Side-chain substitutions in a minibinder for NTF2-related export protein

The target is NTF2-related export protein from the melanogaster group.

Target sequence: MNSELKRKVESCAHTAEDFARLYYASIDNRRQQVGRLYLENATLSWNGNGACGREVIERHFLDLPPSRHYNTTLDAQPIFDPAVGSMITYIILAGGNVQFGDDRRRNFQQTFIVTAVNDKWKIASDCYRLQD

Starting binder sequence: MVRFYFSKELIEALYETFDEDQIEFYVEDGYVYLYAKNMSEADFLDRIFDLFQALSERRLRRARR

Co-folded model of the target and the binder:
């Protein structure tokens, strides 16, 4: 009987969809606010280039051209690793297309590790890759 | 316009986050679709951020039970 696990997976999926909608709306339309979603010690890998800390991550995004994301794929699962302790942690895999500035549309993939801190979802780890 | 999965927690968070005259919403196929009514798009996104957090608090509190 996996009823509890099934409920946790379904709750994860719903949270991930709501999170992704907020995230891409924020990065595209209220970019200066997106840093609020990151833990102070969060990490970012942007096309293989690392950034550590909320302030560095915020500056990175603010230096990027304006963007429009079209999120077309989304998968998420809870992480049950004892290393995360009692914190609820999800892995979220998002993908789709993005246009930076007036450039051509490109495929993107983005992986988030999000964790609940004081009943709020925060990004601990962010990996963004432009493809094609 | 923004959409979220329909839930009791979402409806409760909506009433906590918005005054009646600030938004319109409708429910279709398991989703709640939200529209700004008497507020700028920038202010709407800031309030949507608050909505997500309020919803998350409710969902996380429920999961602990």
């Amino acid at each position: 009987m996996n009823s509890e696990l099934k409920r946790k997976v379904e709750s994860c999926a719903h949270t991930a969809e709501d999170f992704a909608r907020l995230y891409y709306a924020s990065i595209d339309n209220r970019r200066q606010q997106v840093g609020r979603l990151y833990l102070e010690n969060a990490t970012l890998s942007w096309n293989g280039n690392g950034a550590c800390g909320r302030e560095v991550i915020e500056r990175h995004f603010l230096d990027l051209p304006p963007s429009r994301h079209y999120n077309t794929t989304l998968d998420a699962q809870p992480i049950f690793d004892p290393a995360v302790g009692s914190m609820i942690t999800y892995i979220i895999l998002a993908g789709g297309n993005v246009q930076f500035g007036d450039d051509r549309r490109r495929n993107f993939q983005q992986t988030f590790i999000v964790t609940a801190v004081n009943d709020k979802w925060k990004i601990a780890s962010d990996c963004y890759r432009l493809q094609d | 316009m923004v959409r979220f999965y329909f839930s009791k927690e979402l409806i409760e968070a909506l009433y906590e986050t918005f005054d009646e005259d600030q938004i319109e919403f409708y429910v279709e196929d398991g989703y709640v679709y939200l529209y700004a009514k008497n507020m700028s798009e920038a202010d709407f996104l800031d309030r949507i951020f608050d909505l997500f957090q309020a919803l998350s608090e409710r969902r996380l509190r429920r999961a602990r039970r």

All structures and effects on binding described here are computed predictions, not measurements.

The first design makes the binder substitutions Leu45Met, Phe52Trp and Ala63Leu. Leu45 rests against target Asn29 and Arg30, Phe52 lies among target Asp18, Phe19, Leu22 and Trp121, and Ala63 has no lasting contact. The combination is predicted to boost binding greatly, and it becomes the parent, the basis for further substitutions. Met45 meets target Ala25 and Arg30, Trp52 fills the same site with a larger ring, and Leu63 reaches target Ile88. Together they probably bury more nonpolar surface.

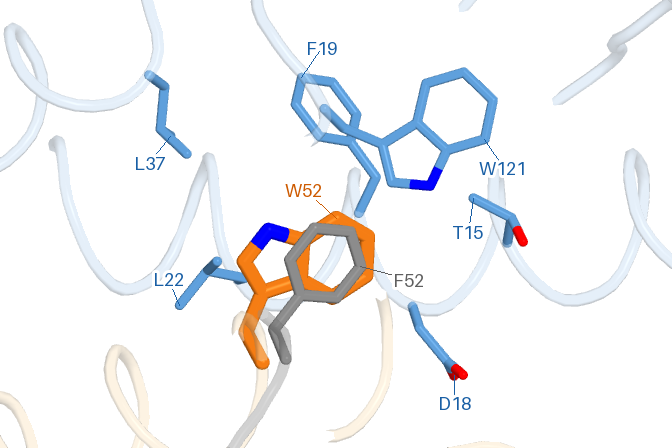
Phe52Trp, with the old side chain gray and the new one orange, among target Asp18, Phe19, Leu22 and Trp121 in blue. Throughout, dashed lines are the polar contacts of just the one model drawn; a bond that most other predictions lack is treated as absent in the text.

Next come Tyr31Arg, Phe49Leu and Arg59Glu. In the parent, Tyr31 hydrogen-bonds to target Glu17, Phe49 covers target Leu22, Arg36 and Leu37, and Arg59 forms a salt bridge with target Asp18. The predicted effect is strongly negative. No reliable bound arrangement emerges, though repulsion between Glu59 and target Asp18 is a plausible contributor.

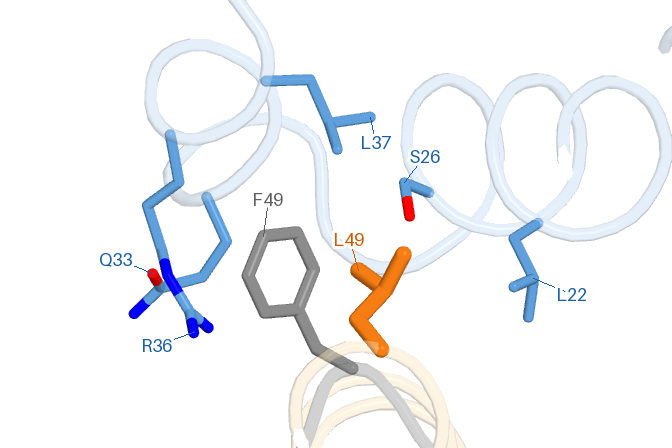
Phe49Leu beside target Leu22, Arg36 and Leu37.

The third design combines Ala42Asp, Trp52Phe, Arg59Thr and Arg65Gln. Ala42 grazes target Arg30, Trp52 and Arg59 both engage target Asp18, and Arg65 has no regular partner. This design underperforms in silico. Asp42 gains a salt bridge to target Arg30, but Thr59 loses the one to Asp18, and Phe52 offers the same neighbors a smaller ring. The losses apparently outweigh the gain.

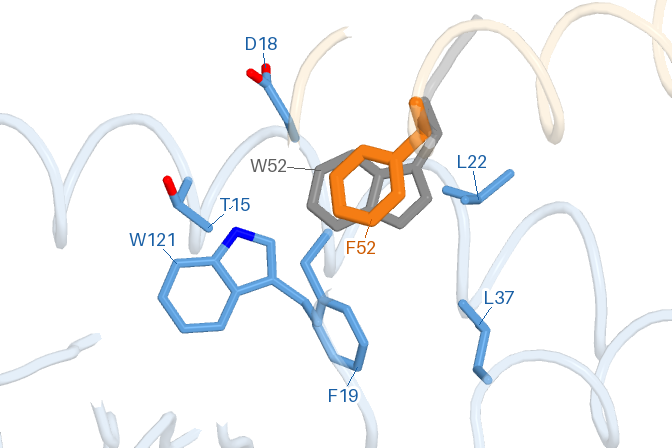
Trp52Phe among target Asp18, Phe19, Leu22 and Trp121.

Gln53Asp, Glu57Leu, Leu63Val and Arg65Met alter the binder's C-terminal stretch, where Gln53, Glu57 and Leu63 touch target Lys120, Asp119 and Ile88, respectively. The set is predicted to be tolerated without benefit, so the parent stays. Asp53 pairs with target Lys120, Leu57 removes a like charge beside target Asp119, and Val63 touches target Lys8 and Ile88. Lost contacts with target Ala25 and Gln33 may offset these gains.

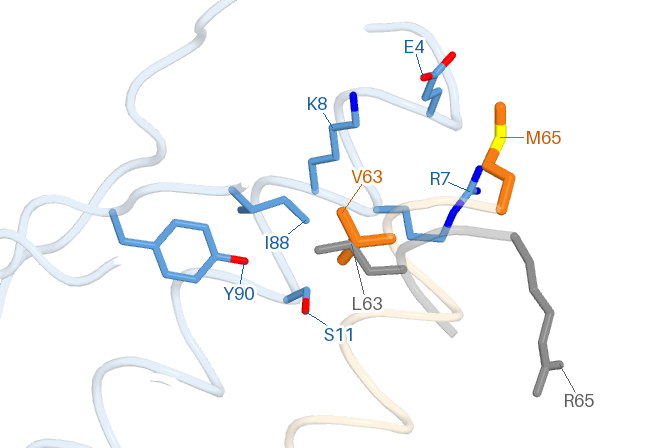
Leu63Val and Arg65Met with target Glu4, Arg7, Lys8 and Ile88.

Another design carries Phe4Met, Leu55Arg and Arg64His. Phe4, on the binder's first strand, lies against target Asp18, which Leu55 only brushes, while Arg64 pairs with target Asp119. By the model, this design is far less likely to bind. Its placement is uncertain, but removing both an aromatic contact and a salt bridge could be responsible.

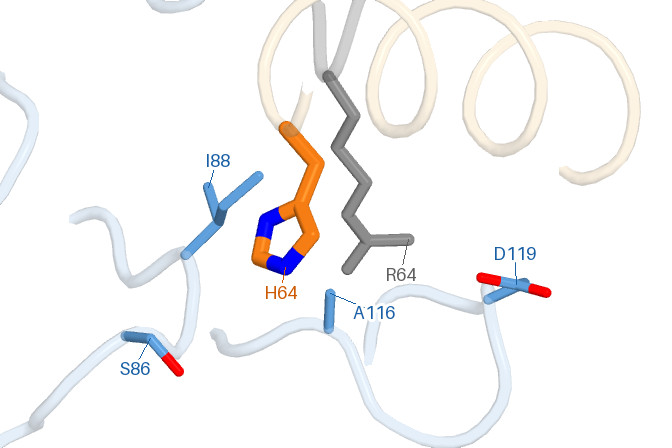
Arg64His near target Ile88, Ala116 and Asp119.

Phe49Met, Glu57Pro, Arg59Lys and Leu63Met all fall on the binder's second helix, at residues touching target Leu22, Asp119, Asp18 and Ile88, respectively. They are predicted to diminish binding sharply. Met49 keeps the old contacts and Pro57 adds some, but Lys59 loses the salt bridge despite its positive charge, and Met63 leaves target Ile88. Proline, lacking a backbone amide hydrogen, may also distort the helix.

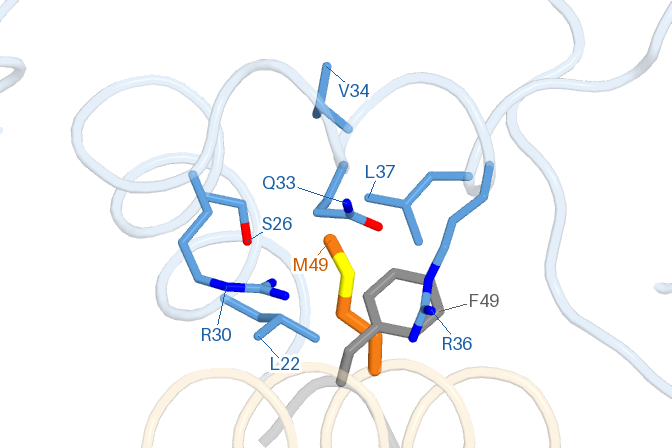
Phe49Met with target Leu22, Gln33, Arg36 and Leu37.

The seventh design contains Phe4Leu, Phe49Val, Asp50Gly and Leu60Ile. Phe4 touches target Asp18, Phe49 and more faintly Asp50 touch target Arg36, and Leu60 nestles against target Ala116, Asp119 and Trp121. The set is predicted to be severely damaging. Without a dependable complex the cause is unclear, although glycine and the β-branched valine are both comparatively poor helix formers.

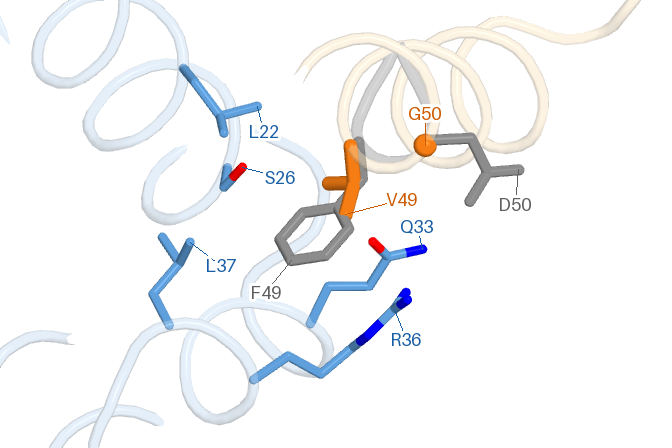
Phe49Val and Asp50Gly, superimposed on the parent's pose, near target Leu22, Arg36 and Leu37.

Ala42Glu, Met45Ala, Asp50Gln and Arg62Tyr follow. Of the residues replaced, only Met45 makes substantial contact, with target Ala25 and Arg30. The design underperforms badly in silico and cannot be placed with confidence. Trimming methionine to alanine may remove packing that steadies this end of the helix.

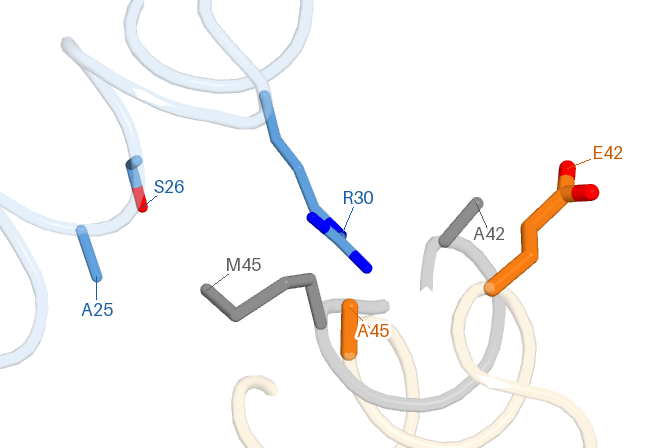
Met45Ala and Ala42Glu beside target Ala25, Ser26 and Arg30.

The ninth design introduces Ile23Val, Trp52Phe, Gln53Met and Leu63Ala. Ile23 has no persistent contact, whereas Trp52, Gln53 and Leu63 meet target Trp121, Lys120 and Ile88, respectively. A large negative effect is predicted, with no trustworthy complex. Two substitutions undo changes from the first design, suggesting that bulk at binder position 52, 63 or both matters.

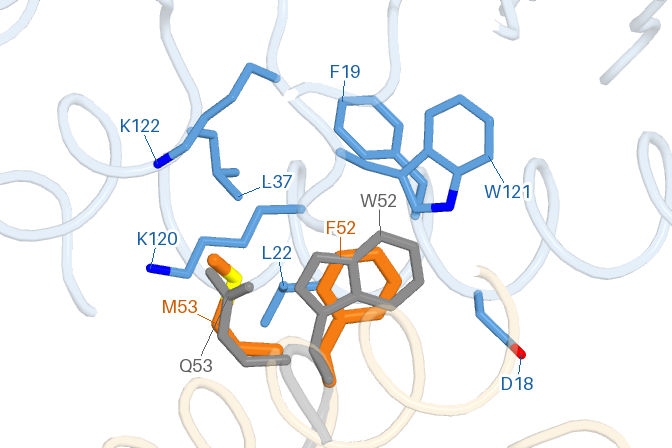
Trp52Phe and Gln53Met with target Phe19, Leu22, Lys120 and Trp121.

Phe4Glu, Asp46Gln, Arg59Leu and Arg64Asp each change a charge. Phe4 and Arg59 contact target Asp18, Asp46 bonds to target Arg30 and Gln33, and Arg64 pairs with target Asp119. The model finds binding much less likely and gives no convincing placement. Lost salt bridges and new carboxylates beside target aspartates are probable causes.

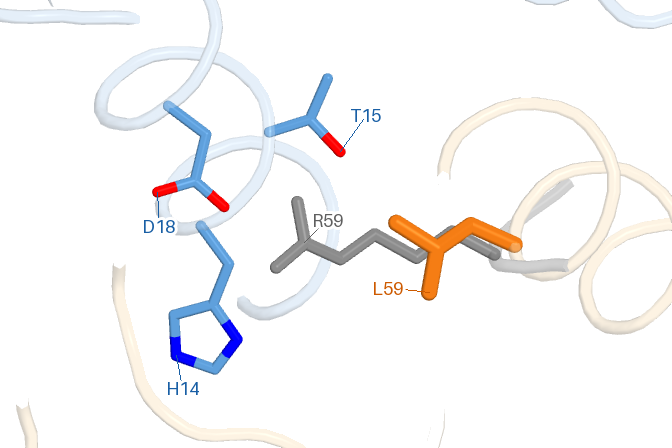
Arg59Leu, overlaid on the parent's pose, near target His14, Thr15 and Asp18.

In the next design, Asp50Asn, Leu60Asp and Leu63Tyr replace residues that skim target Arg36, rest on target Ala116, Asp119 and Trp121, and touch target Ile88, respectively. The predicted damage is severe. The bound geometry is unresolved, but Asp60 would put a negative charge against nonpolar surface and next to target Asp119, which is probably costly.

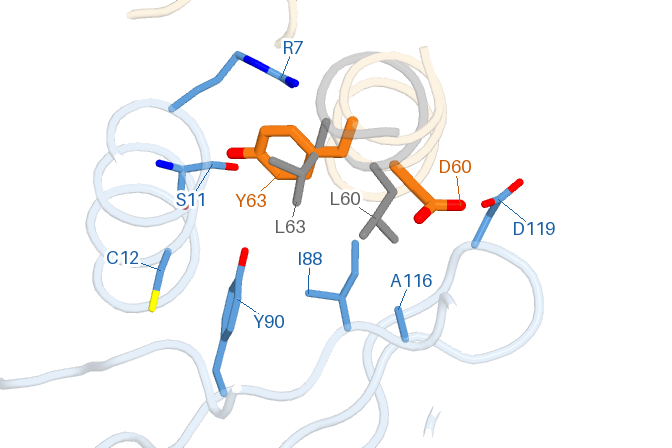
Leu60Asp and Leu63Tyr, placed in the parent's pose, with target Ile88, Tyr90, Ala116 and Asp119.

Arg3Leu, Leu55Gln, Glu57Arg and Arg59Ser are tried together. Arg3 lies along target Arg21 and makes a backbone hydrogen bond to it, Glu57 adjoins target Asp119, and Leu55 and Arg59 face target Asp18. These substitutions are predicted to diminish binding greatly, leaving no credible complex. Relieving like-charge pairs seems not to compensate for what is removed, including the Arg59 salt bridge.

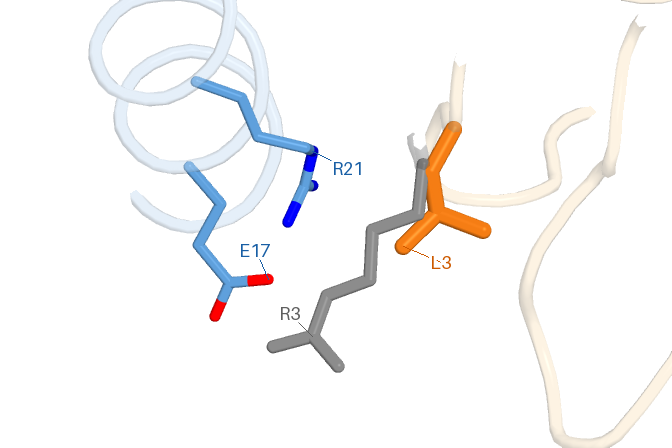
Arg3Leu beside target Glu17 and Arg21.

Val2Met changes a single first-strand residue that has no stable hold on the target. It is predicted to be advantageous, and this design becomes the parent. Met2 reaches target Arg21 and Ala25, and binder Phe49 adds a contact with target Gln33. Here the credit belongs to one substitution, whose longer, flexible side chain probably covers helix surface that valine cannot reach.

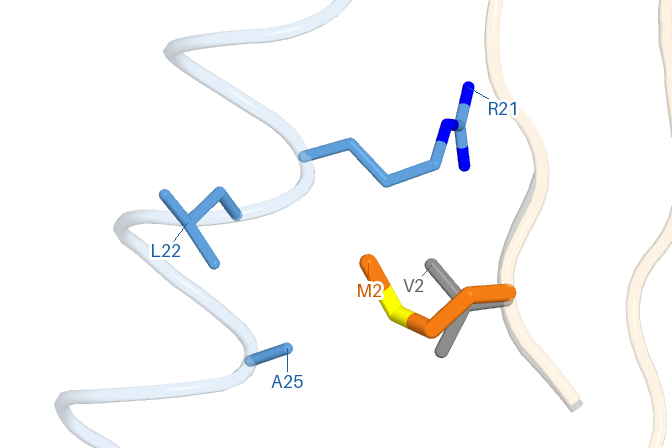
Val2Met with target Arg21, Leu22 and Ala25.

This parent receives Met2Ala, Arg47Lys, Trp52Phe and Leu55Val. Met2 lies on target Arg21 and Ala25, and Trp52 in the site around target Phe19, while Arg47 and Leu55 make little or no contact. The result underperforms by a wide margin in silico. Ala2 loses touch with the target, and binder Met45 and Leu63 part from target Ala25 and Ile88. New salt bridges to target Arg36 apparently cannot replace the lost packing.

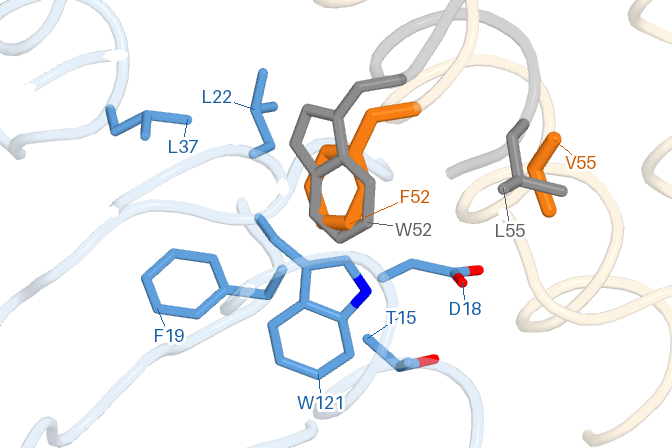
Trp52Phe and Leu55Val among target Asp18, Phe19, Leu22 and Trp121.

The fifteenth design combines Ala42Asp, Phe49Leu, Gln53Glu and Leu60Ile. Ala42 just reaches target Arg30, Phe49 covers the patch around target Leu22 and Leu37, Gln53 touches target Lys120, and Leu60 meets target Ala116, Asp119 and Trp121. The predicted effect is positive, and all four pass into a new parent. Asp42 forms a salt bridge with target Arg30, and Glu53 with target Arg36 and Lys120. Leu49 keeps its patch, Ile60 additionally touches target Lys120, and binder Asp50 pairs with target Arg36. Better charge matching with preserved packing is the likely explanation. Three of these substitutions appeared in designs that underperformed, so a group's outcome need not apply to each member.

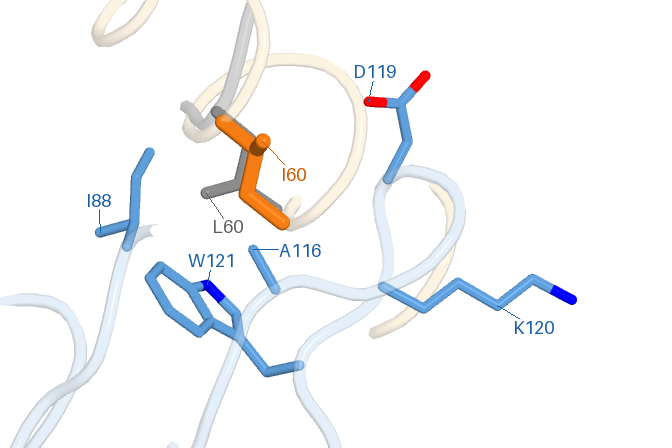
Leu60Ile with target Ala116, Asp119, Lys120 and Trp121.

Arg61Lys replaces a binder residue that forms a salt bridge with target Asp119. The predicted effect is neutral, and the parent is retained. Lys61 still touches that aspartate without bridging to it, so this bridge appears dispensable, perhaps because binder Arg64 supplies another.

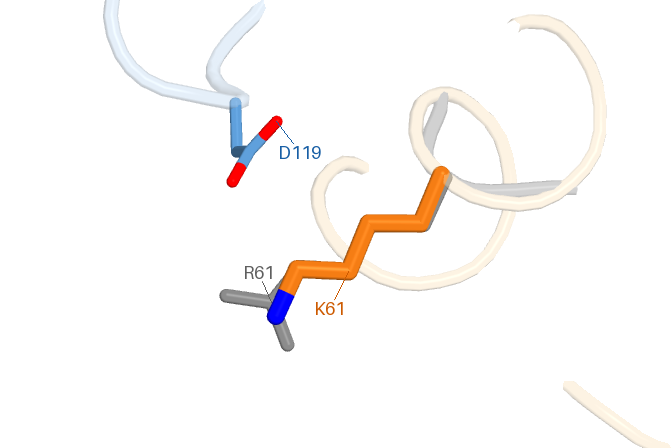
Arg61Lys beside target Asp119.

Ile48Ser, Ile60Glu, Arg62Ala and Leu63Tyr come next. Ile48 and Arg62 lightly touch target Leu22 and Arg7, Ile60 sits against target Ala116 and Asp119 through Trp121, and Leu63 meets target Ile88. By the model, this design is less likely to bind. Tyr63 spreads over target Lys8, Ile88 and Tyr90, but Glu60 brings a like charge to target Asp119, which loses its salt bridges to binder Arg61 and Arg64. Binder Trp52 also parts from target Trp121. As with Asp60, an acid here seems poorly suited.

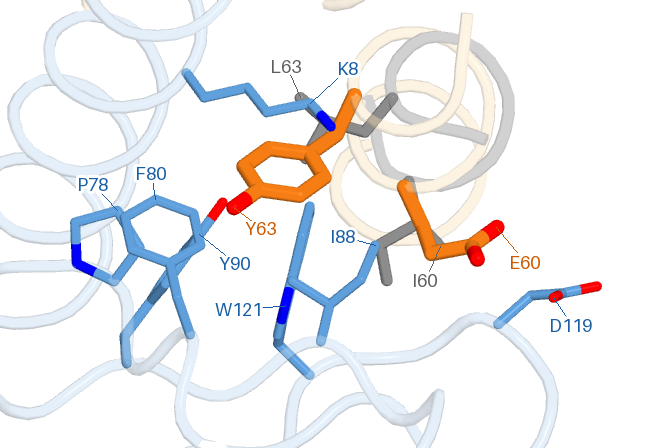
Leu63Tyr and Ile60Glu with target Lys8, Ile88, Tyr90, Asp119 and Trp121.

The best design overall is the fifteenth, which carries Val2Met, Ala42Asp, Leu45Met, Phe49Leu, Phe52Trp, Gln53Glu, Leu60Ile and Ala63Leu. It far outperforms the starting binder in silico, and its interface is modelled with confidence.

Final binder sequence: MMRFYFSKELIEALYETFDEDQIEFYVEDGYVYLYAKNMSEDDFMDRILDLWEALSERRIRRLRR

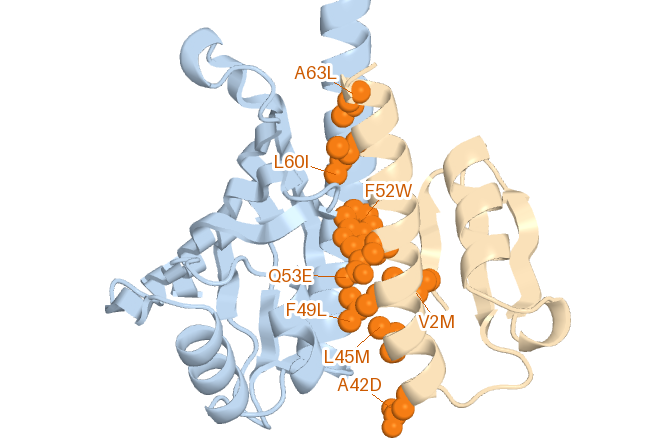
The whole final complex, with the target pale blue, the binder pale orange and side chains that differ from the start as orange spheres.

Against this target, the predictions favor a helix with a nonpolar face: methionine at binder position 45, leucine or phenylalanine at 49, tryptophan at 52, isoleucine or leucine at 60, and leucine or valine at 63. These cover target Ala25, Leu22, Leu37, Phe19, Trp121 and Ile88. On the binder's strands, Met2 extends the packing, Phe4 and Tyr5 engage target Asp18, and Tyr31 bonds to target Glu17.

Around this face, the predictions favor complementary charges: acids at binder positions 42, 46, 50 and 53 for target Arg30, Arg36 and Lys120, and arginines at 59 and 64 for target Asp18 and Asp119. They disfavor designs that put an acid at binder position 60, replace Phe4 or Arg59, shrink residues 2, 45 or 52, or introduce proline or glycine into the helix. Only the benefit of Met2 and the tolerance of Lys61 are seen in isolation, so the other preferences are inferred from modelled contacts and grouped substitutions.